# What helps a nanobody hold this HTH arsR-type domain protein?

The binder, a nanobody, covers a helical face of the target where acidic side chains sit beside greasy ones, with a loop at the edge. The target is an HTH arsR-type domain-containing protein. Everything here, structures and binding effects alike, comes from computer prediction; nothing has been measured in a laboratory.

Target sequence: MDSVELLLHPVRLRIVQTFLGDRTLTTSELSAELDDIPPGSLYRHVARMVDAEVLEIVAERRIRGTIERTYRLRLTAAQITPEQLATMSTEDHRRAFTAFVAGLLADFDRYLERDEIDYVRDGVGYRVAGMWLDDAEFIEFIEDLSRVVAPRLANGPAPGRVRRTVRTFHIPAGPDPTPEPPATDERE

Starting nanobody: DVQLVESGGGLVQPGGSLRLSCAASGDTFGILSMGWYRQAPGKQRELVATIRLSGRTDYADSVKGRFTISRDNAKNTVYLQMNSLRPEDTAVYYCNAYKLLRGLAAKDYWGQGTLVTVSS

Predicted structure:
């Protein structure tokens, strides 16, 4: 629960998202990617995340009489698990969704500032799919999606690779379905 | 982390039956599919059967009609009912669990194996 409460702050969730993909970053590099956040506020959040062991210090070096630290995300402490999602309140979910959308907006604005852009080659798309799935079909869809994504998450940086981000958001649409009656003891 | 413990292996005569069990413990939330693999001496590990959380099953051709996989989702336990056993089924049988992690990442977990010997 402490890690859930820590990670529901909008700024800290954006920090987590910035470190995804096995990155190491200094506070200065992080501040450059999150340039809408005042540096003093960012440093305070980083310190709290180190104290909570969500971030770890992996290097230090001396620069002009100060110490520059390099950080990495501790994967086991850094993400909201499916179990934790199930226990979060409605307001917690609103905060998490707000941070998800804000991160997306910020990343796209940063992408649009590149000197040369090829939207089609870069794979830019504004895609929505509506799928009619029952619960079993939806669970199978999630497993299929994981089996496509997970092998690619094992990739590290290499010549010719670029870091690509994909964000997904899944909700039922339309009216709530009628609840099924409780199962009898002799079902099956 | 997830721990998988197999049981039910042993020595059986051709034509006999065995039921293997595998219980998952530890951080089991998010397990999507479970299954059984086997490895005979001098051979590579091969798929025997899988069962998804949805209930979908898949079997190796060599065991279709003789083996049945099932799971009890509440107990995080998978079973393999092996009927009409043949000497060719002799192998170490390994339990597998495929668990969803954060960000659609996933991990396979393996048990230590249980020996099945089919011999007169």
């Amino acid at each position: 629960m402490d890690s859930v409460e820590l990670l529901l702050h909008p700024v800290r969730l954006r920090i987590v998202q910035t470190f995804l993909g096995d990155r190491t970053l200094t506070t200065s590099e992080l501040s450059a990617e999150l340039d809408d956040i005042p540096p003093g506020s960012l440093y305070r959040h980083v310190a709290r995340m180190v104290d909570a062991e969500v971030l770890e210090i992996v290097a230090e070096r001396r620069i002009r009489g100060t110490i520059e630290r390099t950080y990495r995300l501790r994967l086991t402490a850094a993400q909201i698990t499916p179990e934790q999602l199930a226990t979060m309140s409605t307001e917690d979910h609103r905060r998490a969704f707000t941070a998800f959308v804000a991160g997306l907006l910020a990343d796209f604005d940063r992408y649009l500032e590149r000197d040369e852009i090829d939207y089609v080659r870069d794979g830019v798309g504004y895609r929505v799919a509506g799928m009619w799935l029952d619960d079993a079909e939806f669970i199978e869809f999630i497993e299929d999606l994981s089996r496509v994504v997970a092998p690619r998450l094992a990739n590290g940086p290499a010549p010719g690779r670029v870091r690509r981000t994909v964000r997904t958001f899944h909700i039922p649409a339309g009216p709530d379905p009628t609840p099924e009656p409780p199962a009898t003891d002799e079902r099956e | 982390d997830v721990q998988l413990v197999e049981s039910g292996g042993g020595l059986v005569q051709p034509g006999g039956s065995l039921r293997l069990s595998c219980a998952a413990s530890g951080d089991t939330f998010g397990i999507l599919s479970m299954g059984w693999y086997r490895q005979a001496p001098g051979k590579q590990r091969e798929l025997v059967a899988t069962i998804r959380l949805s209930g979908r099953t898949d079997y190796a051709d060599s065991v279709k009609g003789r083996f049945t996989i099932s799971r009890d989702n509440a107990k995080n336990t998978v079973y393999l009912q092996m009927n009409s056993l043949r000497p060719e089924d002799t192998a170490v049988y390994y339990c597998n669990a495929y668990k969803l992690l954060r960000g659609l990442a996933a991990k396979d977990y393996w048990g230590q194996g249980t020996l099945v010997t089919v011999s007169s």

Residues are numbered sequentially along each chain. In the starting model, the binder's R52 and R56 (CDR2) pair with the target's acids E140 and D144, and its S33 (CDR1) hydrogen-bonds to the target's E143 and R147. From CDR3, binder Y98 lies against E143 and R147, while L104 rests on the target's L145 and V149. This design is the first baseline; each variant below is compared with the baseline of its moment.

## 1. S54A and R102A

In the baseline, the binder's S54 (CDR2) only grazes the target's A136 and E140, and R102 (CDR3) is loosely placed near L75, Q79 and I80. Do S54A and R102A together tend to improve or spoil binding to the target?

Prediction: They tend to improve it. A54 now rests on the target's A136, and A102 settles against Q79. Perhaps small, uncharged side chains sit more easily at these two spots, though the variant cannot say which change matters. Both join the baseline.

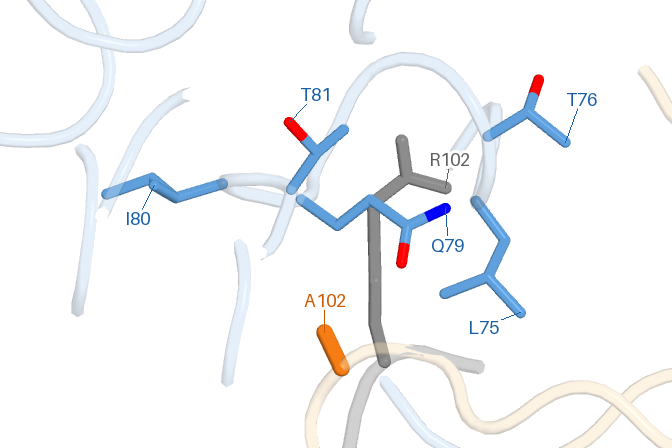
R102A near the target's L75, T76, Q79, I80 and T81, with the old side chain in gray, the new one in orange and the target's residues in blue. The close-ups each come from a single predicted structure, whose polar contacts are dashed; some don't hold up in repeat predictions, and the text doesn't count them.

## 2. F29Y, S33N and R52L

Binder F29 (CDR1) leans on the target's P82, S33 hydrogen-bonds to E143 and R147, and R52 forms salt bridges with E140, E143 and D144. Should this trio of changes be avoided?

Prediction: Yes, binding drops sharply. The model finds no dependable placement for the variant, so no new contacts can be read. A likely contributor is R52L, which removes a positive charge facing three acids. The baseline stays.

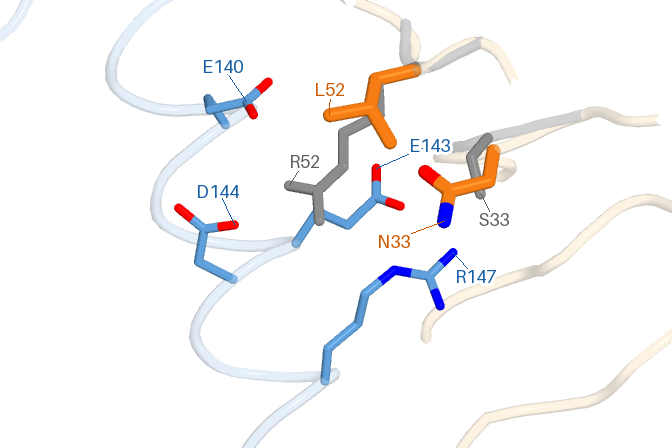
R52L and S33N, laid onto the earlier design's pose, beside the target's E140, E143, D144 and R147.

## 3. L32Q, S33D, Y98Q and A105R

Binder L32 (CDR1) sits against the target's E143, and S33 hydrogen-bonds to E143 and R147. Y98 covers the same pair and hydrogen-bonds to S146, while A105 (CDR3) has only slight contact with S146 and L153. Is binding to the target diminished in this variant?

Prediction: Yes, greatly diminished, and the binding pose is not reliably predicted. S33D probably hurts by placing a negative charge close to the target's acidic E143, but four changes arrive together. The baseline is unchanged.

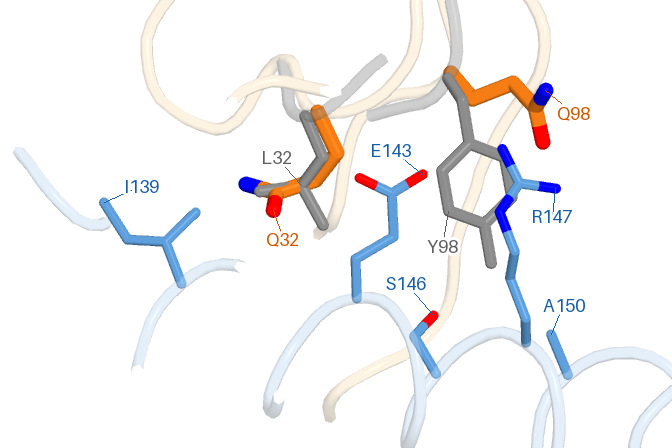
Y98Q and L32Q, laid onto the earlier design's pose, near the target's I139, E143, S146, R147 and A150.

## 4. S33Y, L53Y, A54G and Y98F

Here S33 holds its hydrogen bonds to the target's E143 and R147, L53 (CDR2) lies on I139, A54 rests on A136, and Y98 contacts E143, R147 and S146. If all four changes were made, would binding to the target suffer?

Prediction: Yes, it would suffer badly, with the interface left unresolved. One possible reason is size: S33Y puts a bulky ring where a small side chain fits. The baseline holds.

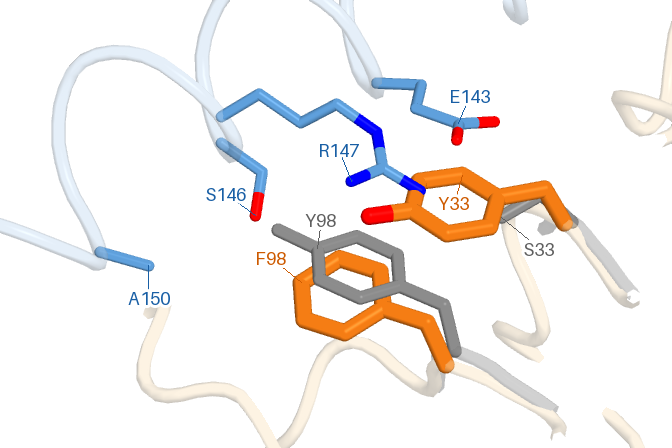
Y98F and S33Y, laid onto the earlier design's pose, near the target's E143, S146, R147 and A150.

## 5. Y98F, K99R and K107E

Y98 again covers the target's E143 and R147 and hydrogen-bonds to S146. Its CDR3 neighbors K99 and K107 have no steady target contact. Do these changes tend to improve or spoil binding?

Prediction: They tend to spoil it, and by a wide margin. The model offers no trustworthy pose. K107E swaps a positive charge for a negative one, which may suit an acidic target surface poorly, but the contacts cannot confirm this. The baseline remains.

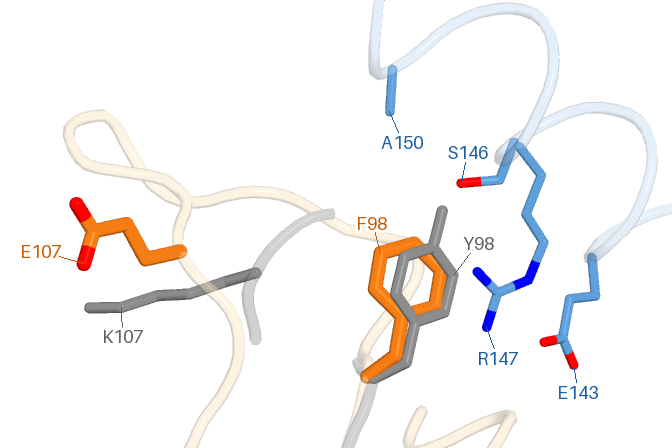
Y98F and K107E, laid onto the earlier design's pose, near the target's E143, S146, R147 and A150.

## 6. F29Y, L32P and L104R

F29 touches the target's P82, and L32 touches E143. L104 rests on L145 and V149, and its backbone hydrogen-bonds to S146. Should these changes be avoided?

Prediction: Yes, binding falls steeply, and no clear interface emerges. L104R probably contributes, since it brings a charged side chain to the greasy L145 and V149. The baseline does not move.

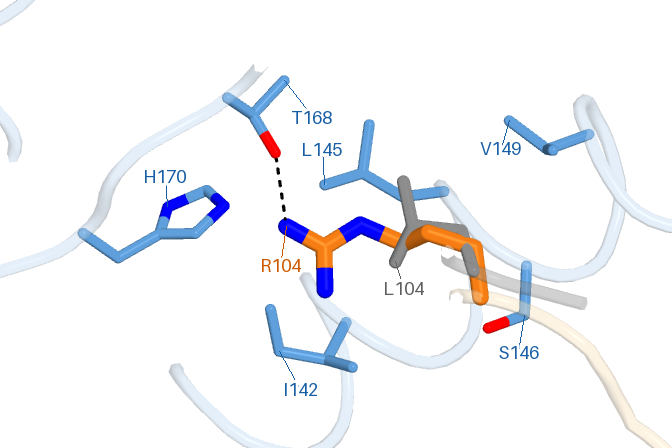
L104R near the target's I142, L145, S146, V149, T168 and H170.

## 7. F29I, S33M and L100D

F29 lies on the target's P82, S33 hydrogen-bonds to E143 and R147, and L100 (CDR3) lightly meets I142 and S146. Is binding diminished in this variant?

Prediction: Yes, strongly diminished; the modelled pose is too uncertain to interpret. L100D places a charge near the greasy I142, a plausible cost, though not one that can be separated from the other two changes. The baseline stands.

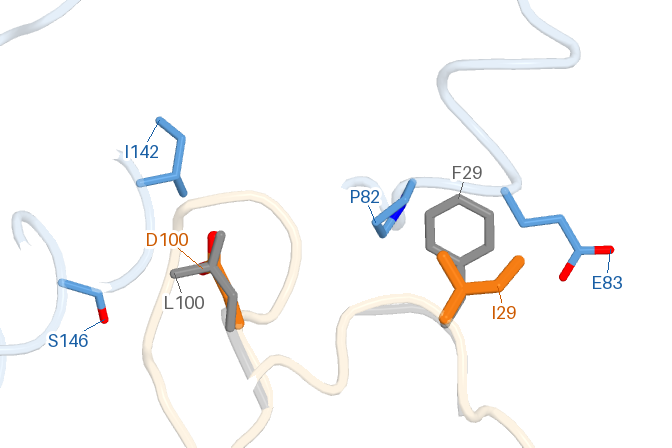
F29I and L100D, laid onto the earlier design's pose, near the target's P82, E83, I142 and S146.

## 8. Y98F, L104F and A105L

Y98 covers the target's E143 and R147 and hydrogen-bonds to S146. L104 rests on L145 and V149, with a backbone hydrogen bond to S146, and A105 makes only passing contact with S146 and L153. If these changes were made, would binding suffer?

Prediction: No, binding would actually improve. F98 keeps E143 and R147 and lies against S146, F104 adds T168 to L145 and V149, and L105 reaches L75, T76 and Q79. The broader greasy contact probably outweighs some lost polar contacts, including R52's salt bridge with E140. All three changes enter the baseline; Y98F is evidently tolerated in this company.

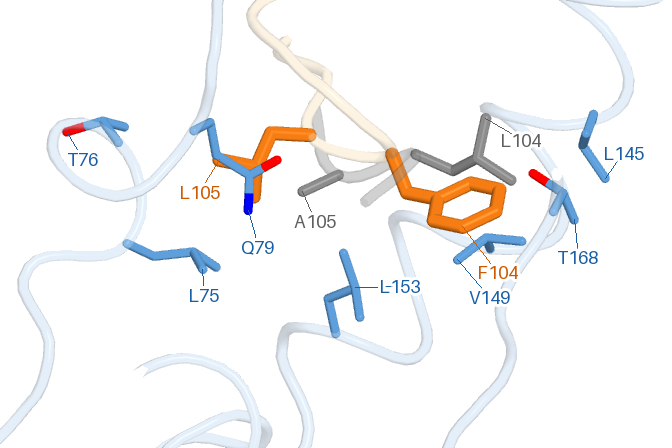
L104F and A105L near the target's L75, T76, Q79, L145, V149, L153 and T168.

## 9. F29S, S33T, D58N and K99R

In the new baseline, F29 lies on the target's P82 and E83, and S33 hydrogen-bonds to E143. D58 (CDR2) and K99 have no steady target contact. Do these four changes tend to improve or spoil binding?

Prediction: They tend to improve it. S29 keeps only a faint touch on E83, while T33 keeps the hydrogen bond to E143 and adds one from its backbone. N58 and R99 still make no steady contact. The firmer hold on E143 may help, but the contacts do not isolate a cause. All four changes are carried forward.

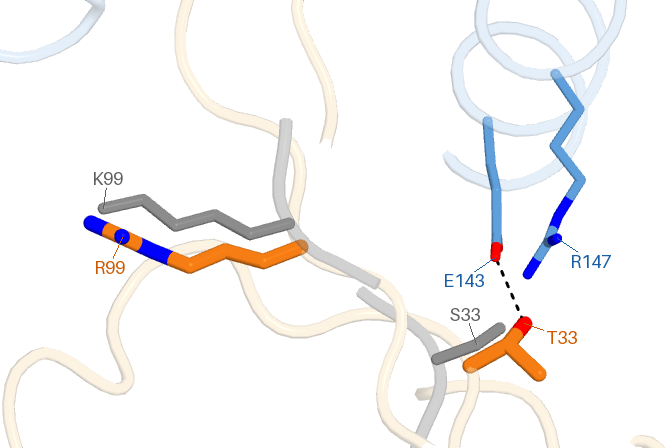
S33T and K99R near the target's E143 and R147.

## 10. F98V, A102G, G103Y and F104Y

F98 lies on the target's E143 and R147, A102 on Q79 and T81, and F104 on L145, V149 and T168. G103 (CDR3) just meets Q79 and S146. Should this set of changes be avoided?

Prediction: Yes, binding drops by a large amount, and the model cannot place the variant with confidence. F98V gives up an aromatic ring for a smaller side chain, which may weaken the cover over E143 and R147. The baseline is kept.

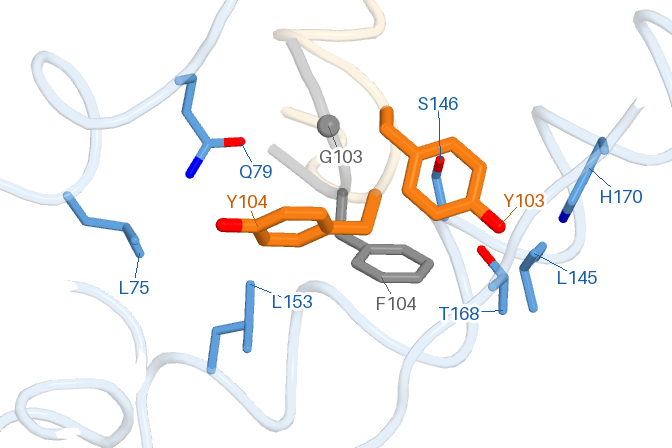
G103Y and F104Y, laid onto the earlier design's pose, near the target's L75, Q79, L145, S146, L153, T168 and H170.

## 11. R56K and L105S

R56 forms a salt bridge with the target's E140, and L105 covers L75, T76 and Q79. Is binding diminished when both change?

Prediction: Yes, markedly diminished, with no interface firm enough to describe. R56K preserves the positive charge, whereas L105S trades a greasy side chain for a small polar one. That loss is the likelier problem, though the pair is not tested separately. The baseline persists.

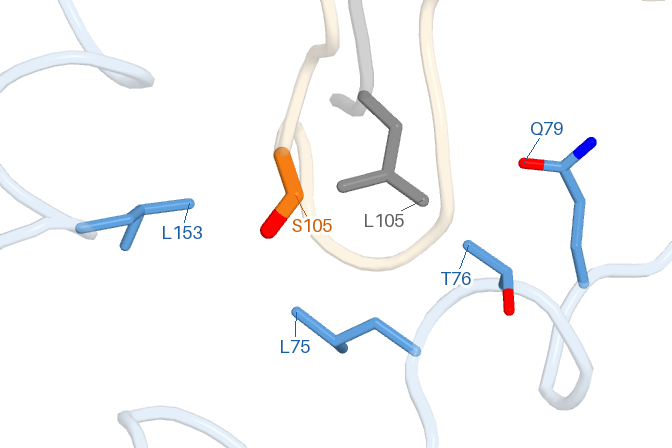
L105S near the target's L75, T76, Q79 and L153.

## 12. L32Y, L100M, L101R and A102P

L32 lies on the target's I139 and E143, and A102 on Q79 and T81. L100 lightly touches I142 and S146, and L101 (CDR3) lightly touches P82. If these changes were made, would binding suffer?

Prediction: Yes, binding would suffer, though less severely than in a collapse of the pose. Y32 keeps both contacts, M100 gains firmer ones with I142, E143 and S146, R101 brushes T76, and P102 meets Q79 and P82. L105 loses Q79, but these contacts do not really explain the decline. The baseline stays put.

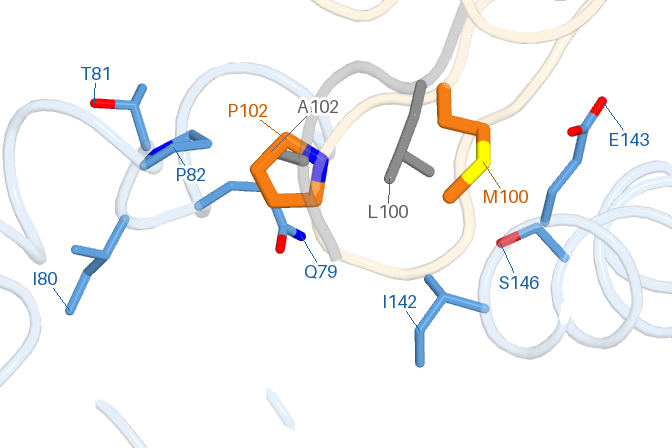
A102P and L100M near the target's Q79, I80, T81, P82, I142, E143 and S146.

## 13. T33N and R56L

T33 hydrogen-bonds to the target's E143 through both side chain and backbone, and R56 forms a salt bridge with E140. Do these two changes tend to improve or spoil binding?

Prediction: They tend to spoil it severely, leaving no reliable pose. R56L removes the positive charge that pairs with E140, a probable cost; T33N may add its own. The baseline is retained.

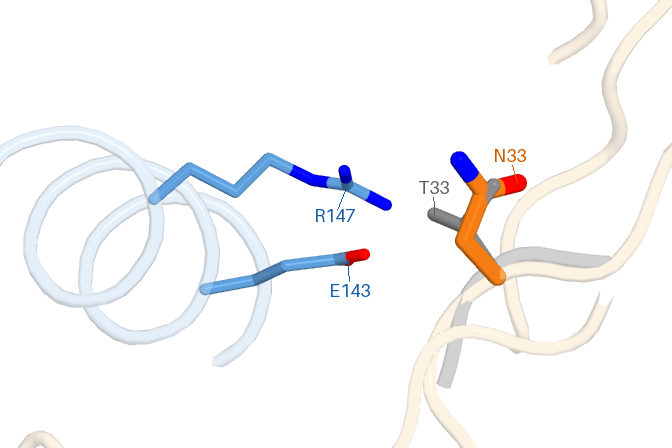
T33N, laid onto the earlier design's pose, near the target's E143 and R147.

## 14. L32F, R56Y, G103D and F104M

L32 rests on the target's I139 and E143, R56 pairs with E140, G103 grazes Q79 and S146, and F104 covers L145, V149 and T168. Should these changes be avoided?

Prediction: Yes, binding falls far below the baseline, and the contacts cannot be modelled dependably. R56Y again removes the charge that answers E140, which may matter, but any of the four could contribute. The baseline goes unchanged.

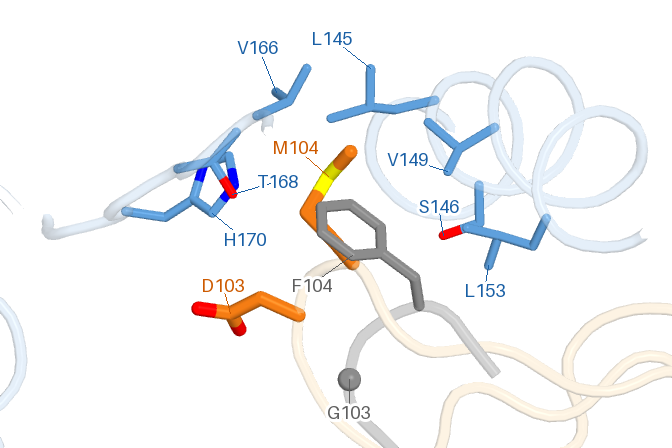
F104M and G103D near the target's L145, S146, V149, L153, V166, T168 and H170.

## 15. A54S, L100Y and L101E

A54 has slight contact with the target's A136, L100 with I142 and S146, and L101 with P82. Is binding diminished in this variant?

Prediction: Yes, diminished, though not drastically. S54 gains a hydrogen bond to E140, Y100 lies on I142, and E101 lightly meets T76 and P82. These look like gains, so the contacts leave the decline unexplained. The baseline survives.

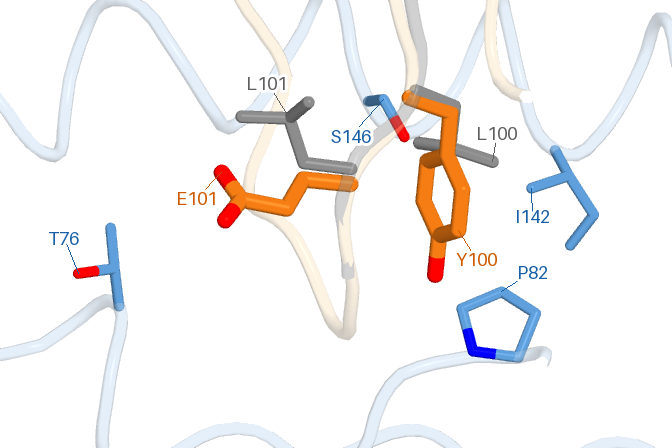
L100Y and L101E near the target's T76, P82, I142 and S146.

## Which design is predicted best?

It is the baseline reached with F29S, S33T, D58N and K99R, which also carries S54A, R102A, Y98F, L104F and A105L. Its predicted binding is far better than the starting design's, with moderate confidence in the interface.

Best design: DVQLVESGGGLVQPGGSLRLSCAASGDTSGILTMGWYRQAPGKQRELVATIRLAGRTNYADSVKGRFTISRDNAKNTVYLQMNSLRPEDTAVYYCNAFRLLAGFLAKDYWGQGTLVTVSS

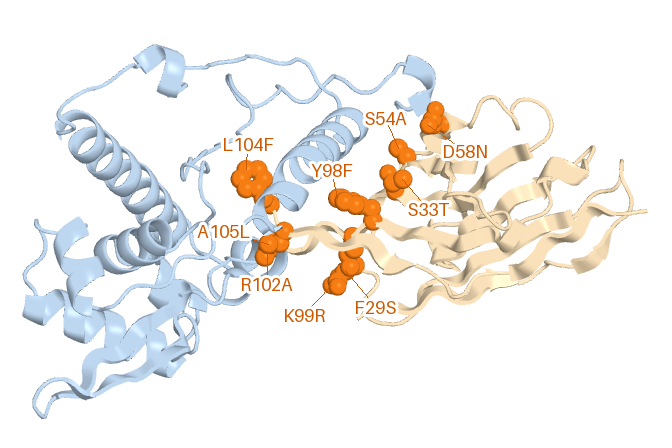
The whole final complex, with the target in pale blue, the binder in pale orange and the side chains that differ from the start as orange spheres.

## What does this target want from a binder?

The predictions favor positive charge facing the target's acids: arginine at binder positions 52 and 56, near E140, E143 and D144. Every variant that replaces either one is predicted much weaker, even with lysine at 56, though always alongside other changes.

At position 33 they favor a small side chain that hydrogen-bonds to E143. Serine and threonine serve; asparagine, aspartate, tyrosine and methionine appear only in much weaker variants.

CDR3 supplies the greasy cover. Favored are an aromatic ring at 98 over E143 and R147, phenylalanine at 104 over L145 and V149, leucine at 105 over L75 and T76, and small alanine at 102 beside Q79. Leucine at 32 is also best left alone, since each replacement tried falls in a weaker variant.

What to avoid, most of all, is added negative charge: every variant that introduces an acid is predicted weaker. Because changes nearly always travel together, these are leanings to test one at a time, not settled rules.